The target is an M15 family metallopeptidase from Bacillaceae.

Target sequence: MTVSLQTLLDKSVKKMGLGINPVVKDSALEMIRRAFNEGIYVQISAGYRSMEEQATLYGQSRLYSFNGKDYSNLAKPKVTNAKPGQSFHNFGLAVDYFLVTEDGKTALWTVNTKWKRVAAIGKELGFKWGGDWSGFKDYPHLEMTGGLSYSQLQAGTKLLP

Starting minibinder sequence: EDYLRKAGELGISQESLDRLIRENQKIIARLQKKYAGDSVDDQVELMKNLRALFGQIIERVIQNMGGKVSDFDSDKVNELAEAMLEDAKRQ

All structures and binding effects described here, however plausible, were computed rather than measured.

The first step changed the binder's aspartate 38 to glutamine, glutamine 43 to tyrosine and alanine 52 to aspartate. Asp38 had grazed target Lys105, Gln43 had hydrogen-bonded to the target backbone at Lys105 and Ala107, and Ala52 had rested on target Val79. These mutations were expected to weaken the complex greatly, and no reliable pose emerged. Lost hydrogen bonds or a charge against valine could have been responsible. The starting design remained the parent, the best design so far.

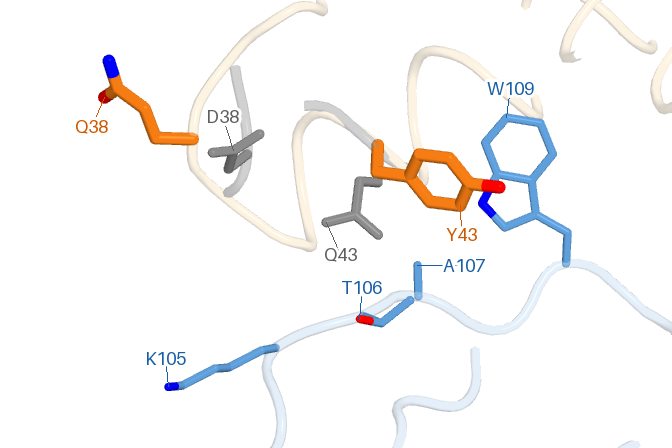
Binder glutamine 43 to tyrosine and aspartate 38 to glutamine, overlaid on the parent's pose near target Lys105, Ala107 and Trp109, with old side chains gray, new ones orange and target residues blue. Here and below, any dashes link polar atoms that lie close in one sampled model; the text follows the consensus of the predictions, so the two can differ.

Step 2 changed glycine 55 to glutamine in the binder's third helix, where the glycine had scarcely reached target Phe136. The variant probably bound better, by prediction, and became the parent. Gln55 lay against Phe136 and hydrogen-bonded to the backbone of target Lys137. Its length and amide tip apparently outweighed contacts lost at target Lys78 and Val79.

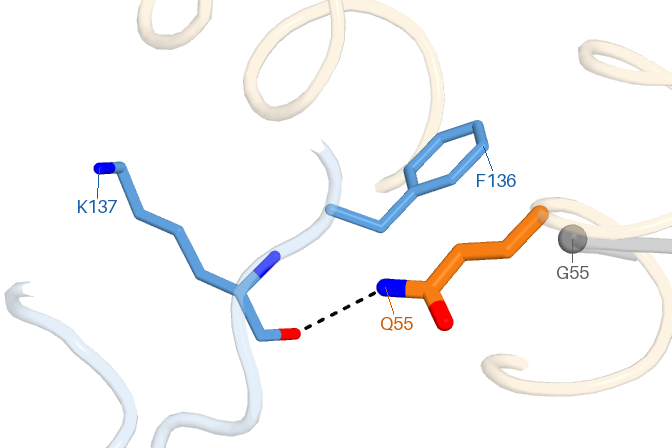
Binder glycine 55 to glutamine, beside target Phe136 and Lys137.

Step 3 combined aspartate 41 to glutamate, serine 74 to lysine and asparagine 78 to alanine. Asp41 had formed a salt bridge with target Lys15, while Ser74 and Asn78 had hydrogen-bonded to target Gly135 and Lys137. The variant showed greatly reduced predicted binding and was dropped. It had no dependable pose, perhaps because alanine could not replace the amide's bonds and the new lysine repelled Lys137.

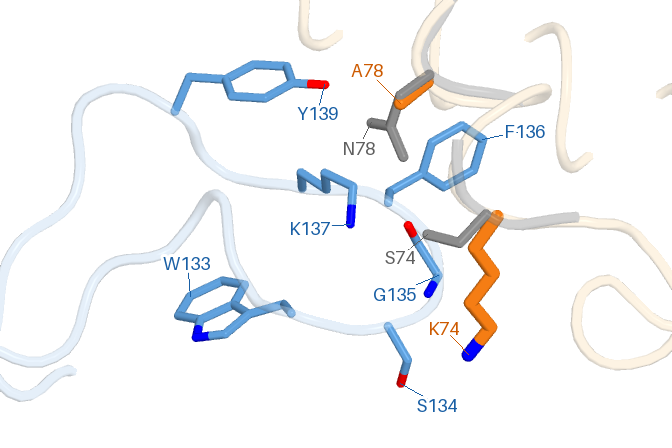
Binder serine 74 to lysine and asparagine 78 to alanine, overlaid on the parent's pose near target Gly135, Phe136 and Lys137.

Step 4 changed aspartate 75 to threonine, glutamate 82 to leucine and lysine 89 to arginine in the fourth helix. The old residues had, respectively, paired with target Lys137 and leaned on target Tyr139 and Trp109. The complex was expected to be much weaker, so the parent stood. Thr75 lost the salt bridge, Leu82 shifted to target Val111, and Arg89 left Trp109. Any of these could have contributed.

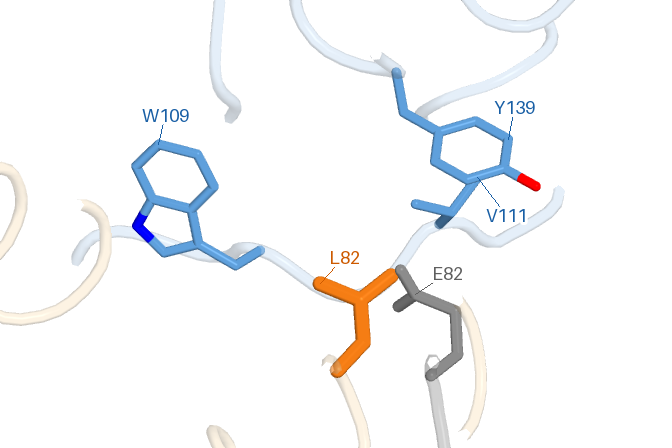
Binder glutamate 82 to leucine, with target Trp109, Val111 and Tyr139.

Step 5 changed only glutamine 43 to isoleucine. The glutamine had bonded to the target backbone at Lys105 and Ala107 while touching Thr106. In the model, this variant probably bound far worse, and it was discarded. No credible pose remained, suggesting that a hydrocarbon side chain could not substitute for an amide facing exposed backbone.

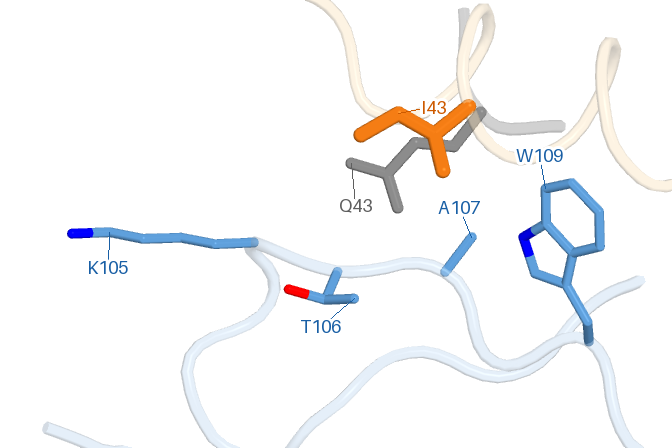
Binder glutamine 43 to isoleucine, overlaid on the parent's pose near target Lys105, Thr106 and Ala107.

Step 6 introduced isoleucine 27 to methionine, valine 40 to isoleucine and valine 69 to alanine. Ile27 had lacked a stable contact in this parent, Val40 had sat against target Phe98, Lys105 and Thr106, and Val69 against target Phe136. The variant showed improved predicted binding, and all three mutations were carried forward. Met27 reached target Lys76 and Pro77, Ile40 added target Ala107, and Ala69 drew back from Phe136. Nearby, binder Arg30 and Tyr35 gained hydrogen bonds to target Ala75 and Lys76, although a salt bridge to target Asp96 disappeared. The longer nonpolar side chains plausibly fitted better, but none was tested alone.

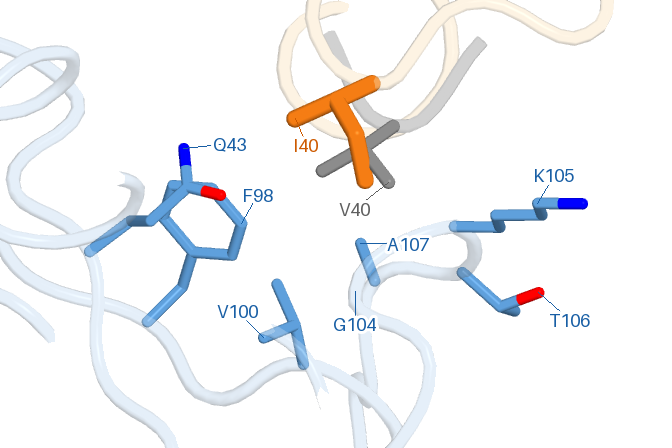
Binder valine 40 to isoleucine, among target Phe98, Lys105, Thr106 and Ala107.

Step 7 paired lysine 34 to glutamate with glutamate 82 to methionine. Lys34 had lain against target Lys76, and Glu82 against target Tyr139. The pair was expected to weaken the complex and was not kept. Glu34 formed a salt bridge with Lys76, while Met82 moved to target Trp109. An exposed salt bridge may have been worth too little to offset leaving Tyr139.

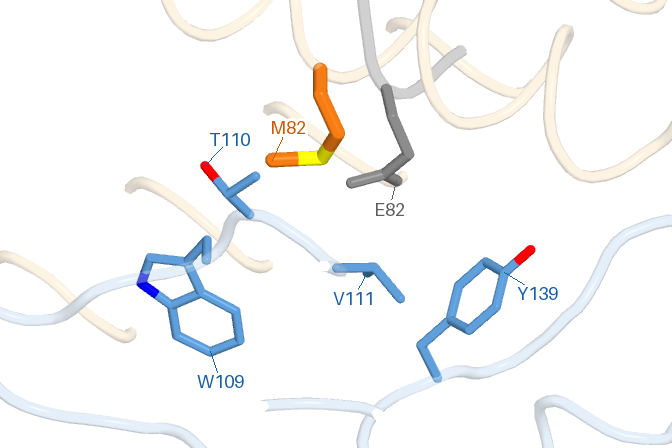
Binder glutamate 82 to methionine, near target Trp109 and Tyr139.

Step 8 changed serine 74 to aspartate and lysine 89 to leucine. Ser74 had bonded to the backbone of target Gly135, and Lys89 had rested on target Trp109. The variant probably bound worse, as computed, and the parent stayed. Both new residues preserved those contacts, but binder Leu46 and Leu85 lost touch with Trp109. Poorer coverage of that ring was a possible cause.

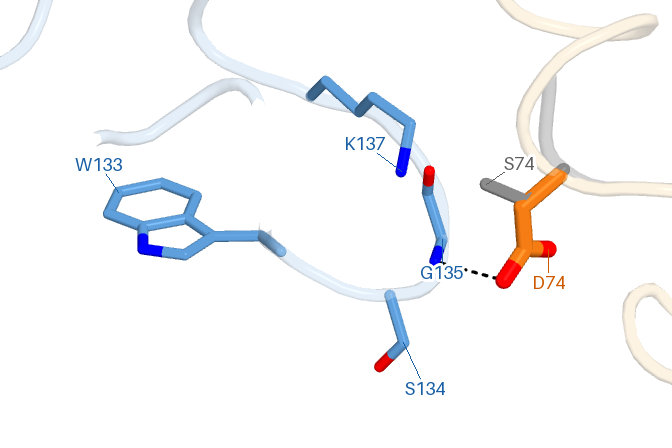
Binder serine 74 to aspartate, beside target Ser134, Gly135 and Lys137.

Step 9 changed methionine 27 to valine, glutamine 55 to glycine and alanine 69 to valine. Met27 had touched target Lys76 and Pro77, Gln55 had engaged target Phe136 and Lys137, and Ala69 had brushed Phe136. The variant showed sharply reduced predicted binding and was set aside. Val69 regained Phe136, but Gly55 gave up the gains of step 2, and Val27 fell out of contact as neighboring bonds to target Ala75 and Lys76 vanished. Reach at positions 27 and 55 seemed to matter more than bulk at 69.

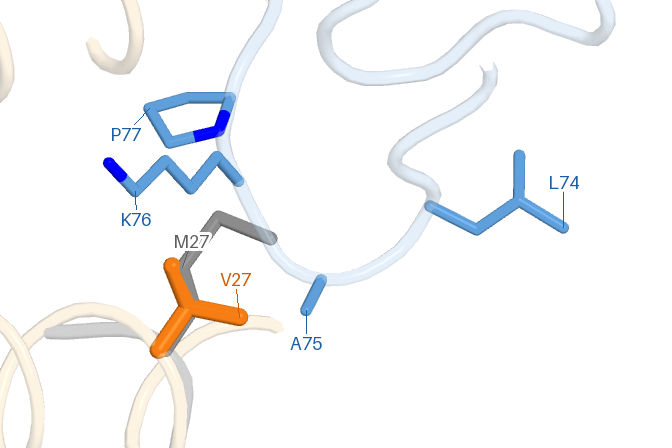
Binder methionine 27 to valine, near target Lys76 and Pro77.

Step 10 combined leucine 31 to aspartate, glutamine 43 to phenylalanine and glutamate 86 to aspartate. Leu31 had covered target Pro77, Gln43 had held its backbone bonds, and Glu86 had hydrogen-bonded to target Thr110. A far weaker complex was expected, and the mutations were dropped. The pose was uncertain. Removing the amide at 43 may have sufficed, though a charge facing proline was also a poor match.

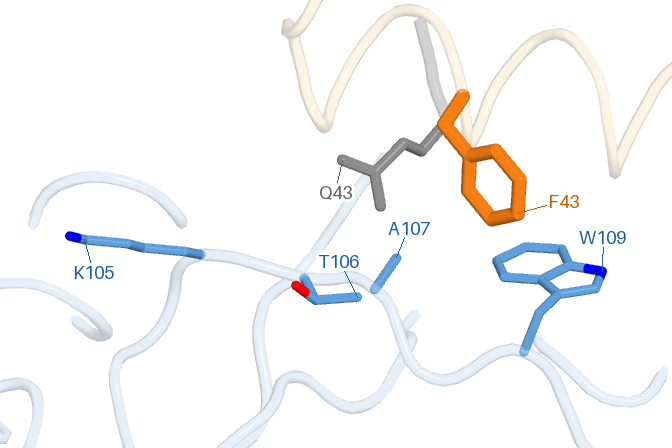
Binder glutamine 43 to phenylalanine, with target Lys105, Ala107 and Trp109.

Step 11 changed isoleucine 40 to aspartate, where the isoleucine had nestled between target Phe98 and residues 105 to 107. The variant probably bound far worse, according to the prediction, and was rejected. It found no trustworthy pose. Valine and isoleucine had both fitted here, so the likely penalty was stripping water from a carboxylate in a site suited to nonpolar groups.

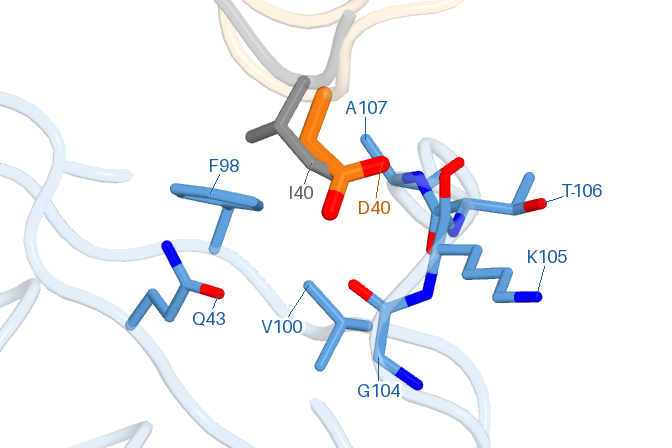
Binder isoleucine 40 to aspartate, overlaid on the parent's pose near target Phe98, Lys105, Thr106 and Ala107.

Step 12 made glutamine 43 to proline, methionine 47 to alanine and alanine 52 to proline, all in the third helix. The old residues had met the target at Lys105 and Ala107, at Trp109, and at Val79, respectively. The variant showed much lower predicted binding, leaving the parent in place. No pose could be assigned with confidence. Besides the lost amide and methionine, the prolines may have distorted the helix, since proline lacks a backbone hydrogen to donate.

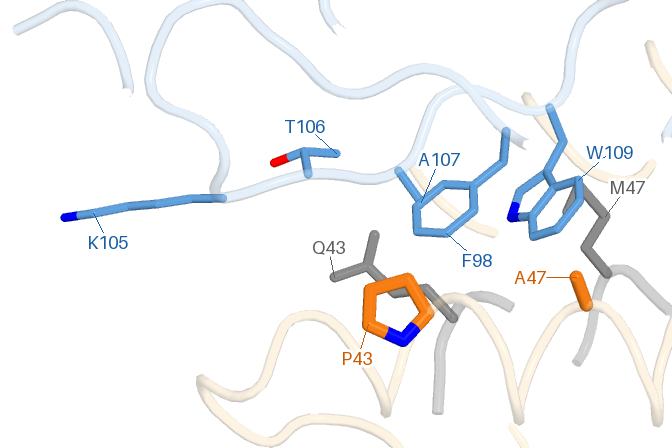
Binder glutamine 43 to proline and methionine 47 to alanine, near target Phe98, Ala107 and Trp109.

Step 13 changed glycine 37 to serine and glutamine 56 to asparagine. Gly37, in a loop, had made no lasting contact, while Gln56 had bonded to the backbone of target Lys78. The mutations were expected to strengthen the complex, and both entered the parent. Ser37 stayed clear of the target and Asn56 made the same bond, so the contacts did not explain the gain.

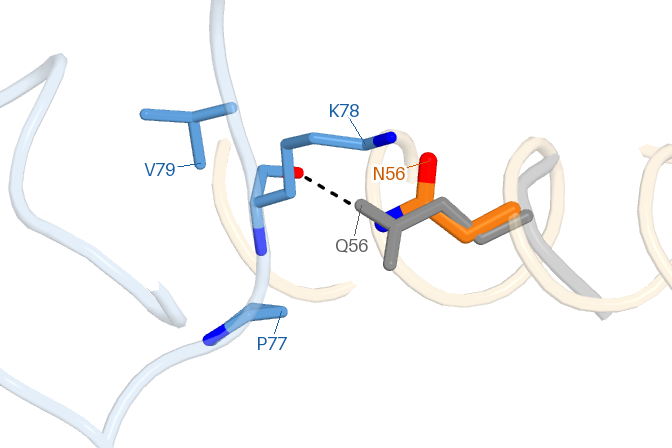
Binder glutamine 56 to asparagine, beside target Pro77, Lys78 and Val79.

Step 14 changed isoleucine 58 to histidine, where the isoleucine had pressed against target Phe136. This variant probably bound far worse in the model and was not retained. His58 made no persistent contact, and although binder Phe72 moved onto Phe136, binder Gln55 lost its bond to target Lys137. The polar ring apparently could not replace aliphatic packing on the phenylalanine.

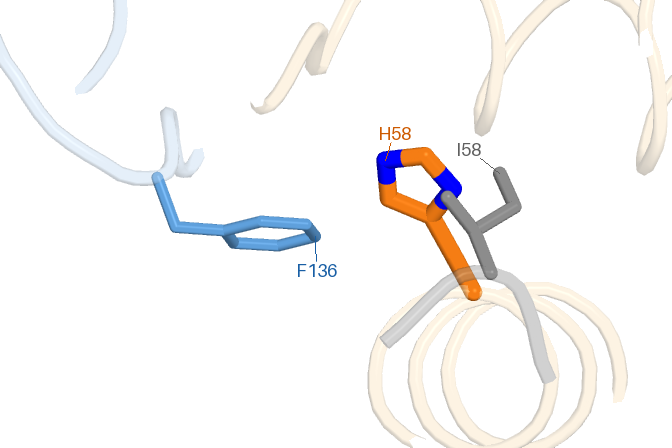
Binder isoleucine 58 to histidine, with target Phe136.

Step 15 applied serine 74 to aspartate and lysine 89 to leucine to the newer parent. Here Ser74 had bonded to the target backbone at Ser134 and Gly135, and Lys89 had touched target Trp109. The variant showed essentially unchanged predicted binding and was not adopted. Asp74 gained a salt bridge to target Lys137 as binder Asp75 lost its own, Leu89 left Trp109, and binder Glu86 released target Thr110. The charge pairing seemed merely to have moved, and the contrast with step 8 suggested that the background mattered.

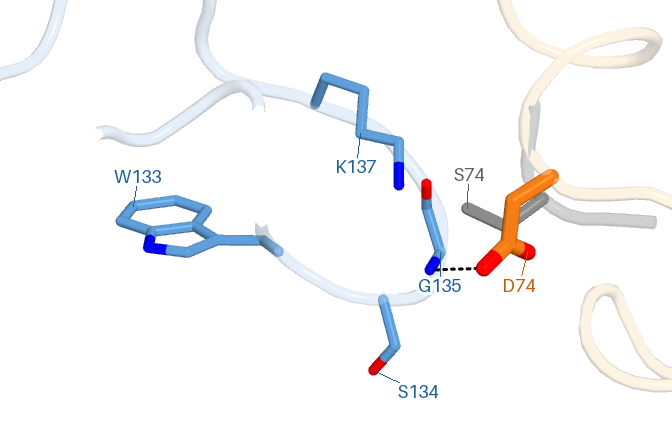
Binder serine 74 to aspartate, with target Ser134, Gly135 and Lys137.

Step 16 combined lysine 34 to tyrosine, aspartate 75 to glycine and glutamate 86 to isoleucine. Lys34 had skimmed target Lys76, Asp75 had paired with target Lys137, and Glu86 had bonded to target Thr110. The set was expected to weaken the complex severely and was discarded. The new residues made almost no contact, and binder Ile58 and Val77 came off target Phe136. Losing polar anchors, with a flexible glycine in the fourth helix, may have loosened this side of the interface.

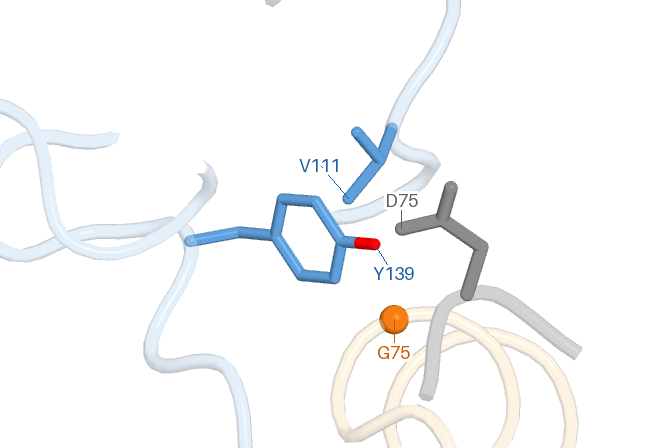
Binder aspartate 75 to glycine, with the parent overlaid on the new pose near target Val111 and Tyr139.

Step 17 paired serine 74 to aspartate with glutamate 82 to methionine. Ser74 had bonded to target Ser134 and Gly135, and Glu82 had leaned on target Tyr139. The variant probably bound worse, by calculation, and the parent stood. Asp74 kept the Gly135 bond, Met82 turned to target Val111, and binder Asp75 lost its salt bridge. Every replacement of Glu82 had abandoned Tyr139 and accompanied a setback, which suggested a role for that contact without isolating it.

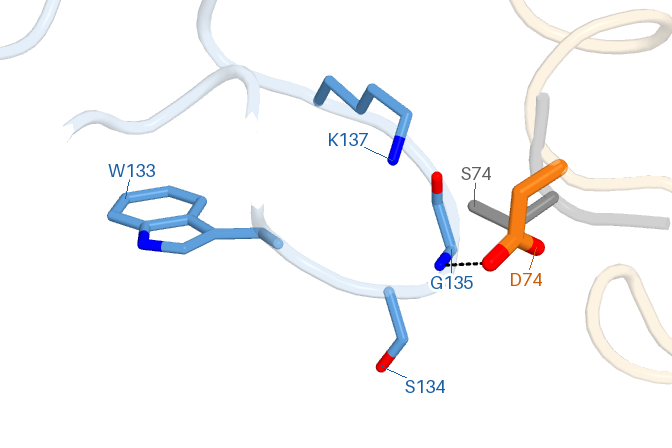
Binder serine 74 to aspartate, near target Trp133, Ser134 and Gly135.

Step 18 changed serine 16 to leucine in the second helix, where the serine had no regular target contact. The variant showed greatly reduced predicted binding and was dropped. Leu16 also stayed off the target, yet the binder adopted a different pose. Direct contacts offered no explanation, though an effect on the binder's own fold was possible.

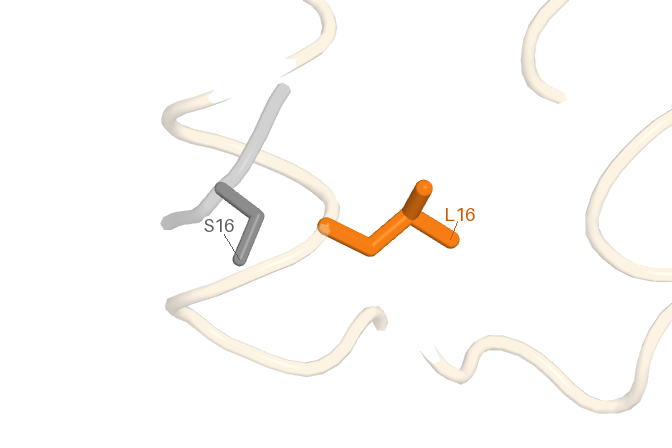
Binder serine 16 to leucine, with the parent overlaid on the new pose and no target residue close enough to draw.

The best design was therefore that of step 13, carrying Met27, Ser37, Ile40, Gln55, Asn56 and Ala69. It had a confidently modelled interface and was predicted to bind far better than the starting design.

Final sequence: EDYLRKAGELGISQESLDRLIRENQKMIARLQKKYASDSIDDQVELMKNLRALFQNIIERVIQNMGGKASDFDSDKVNELAEAMLEDAKRQ

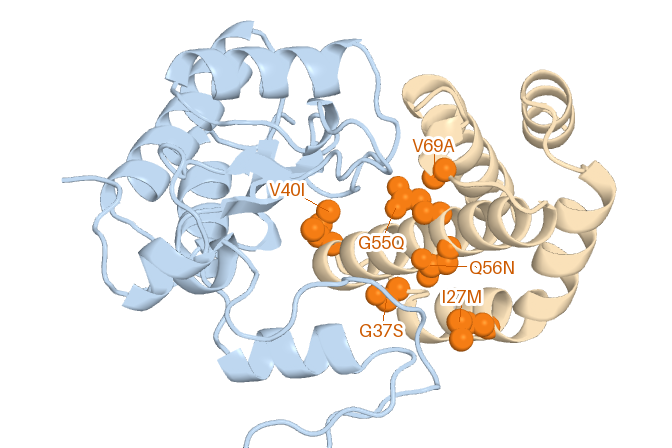
The whole final complex, with the target pale blue, the binder pale orange and side chains that differ from the start as orange spheres.

The predictions favored nonpolar cover for the target's exposed rings: binder Ile40 and Val44 on Phe98, binder Ile58 and Val77 on Phe136, binder Leu46, Met47 and Leu85 on Trp109, and binder Met27, Leu31 and Leu53 on Pro77. They also favored amides facing the target's loop backbone, with binder Gln43 at Ala107, Gln55 at Lys137, Asn56 at Lys78, and Asn78 at Gly135 and Lys137. Single mutations gave the clearest support to positions 40, 43, 55 and 58. On less direct evidence, the preferred binder kept Asp41 and Asp75 opposite target Lys15 and Lys137, a small serine at 74, and Glu82 and Glu86 against target Tyr139 and Thr110.

The predictions disfavored a charge at binder position 40, histidine at 58, leucine at 16, and every tested replacement of Gln43. Variants with proline or glycine in the contacting helices also fared poorly, and new salt bridges brought no predicted gain when existing contacts were lost alongside them.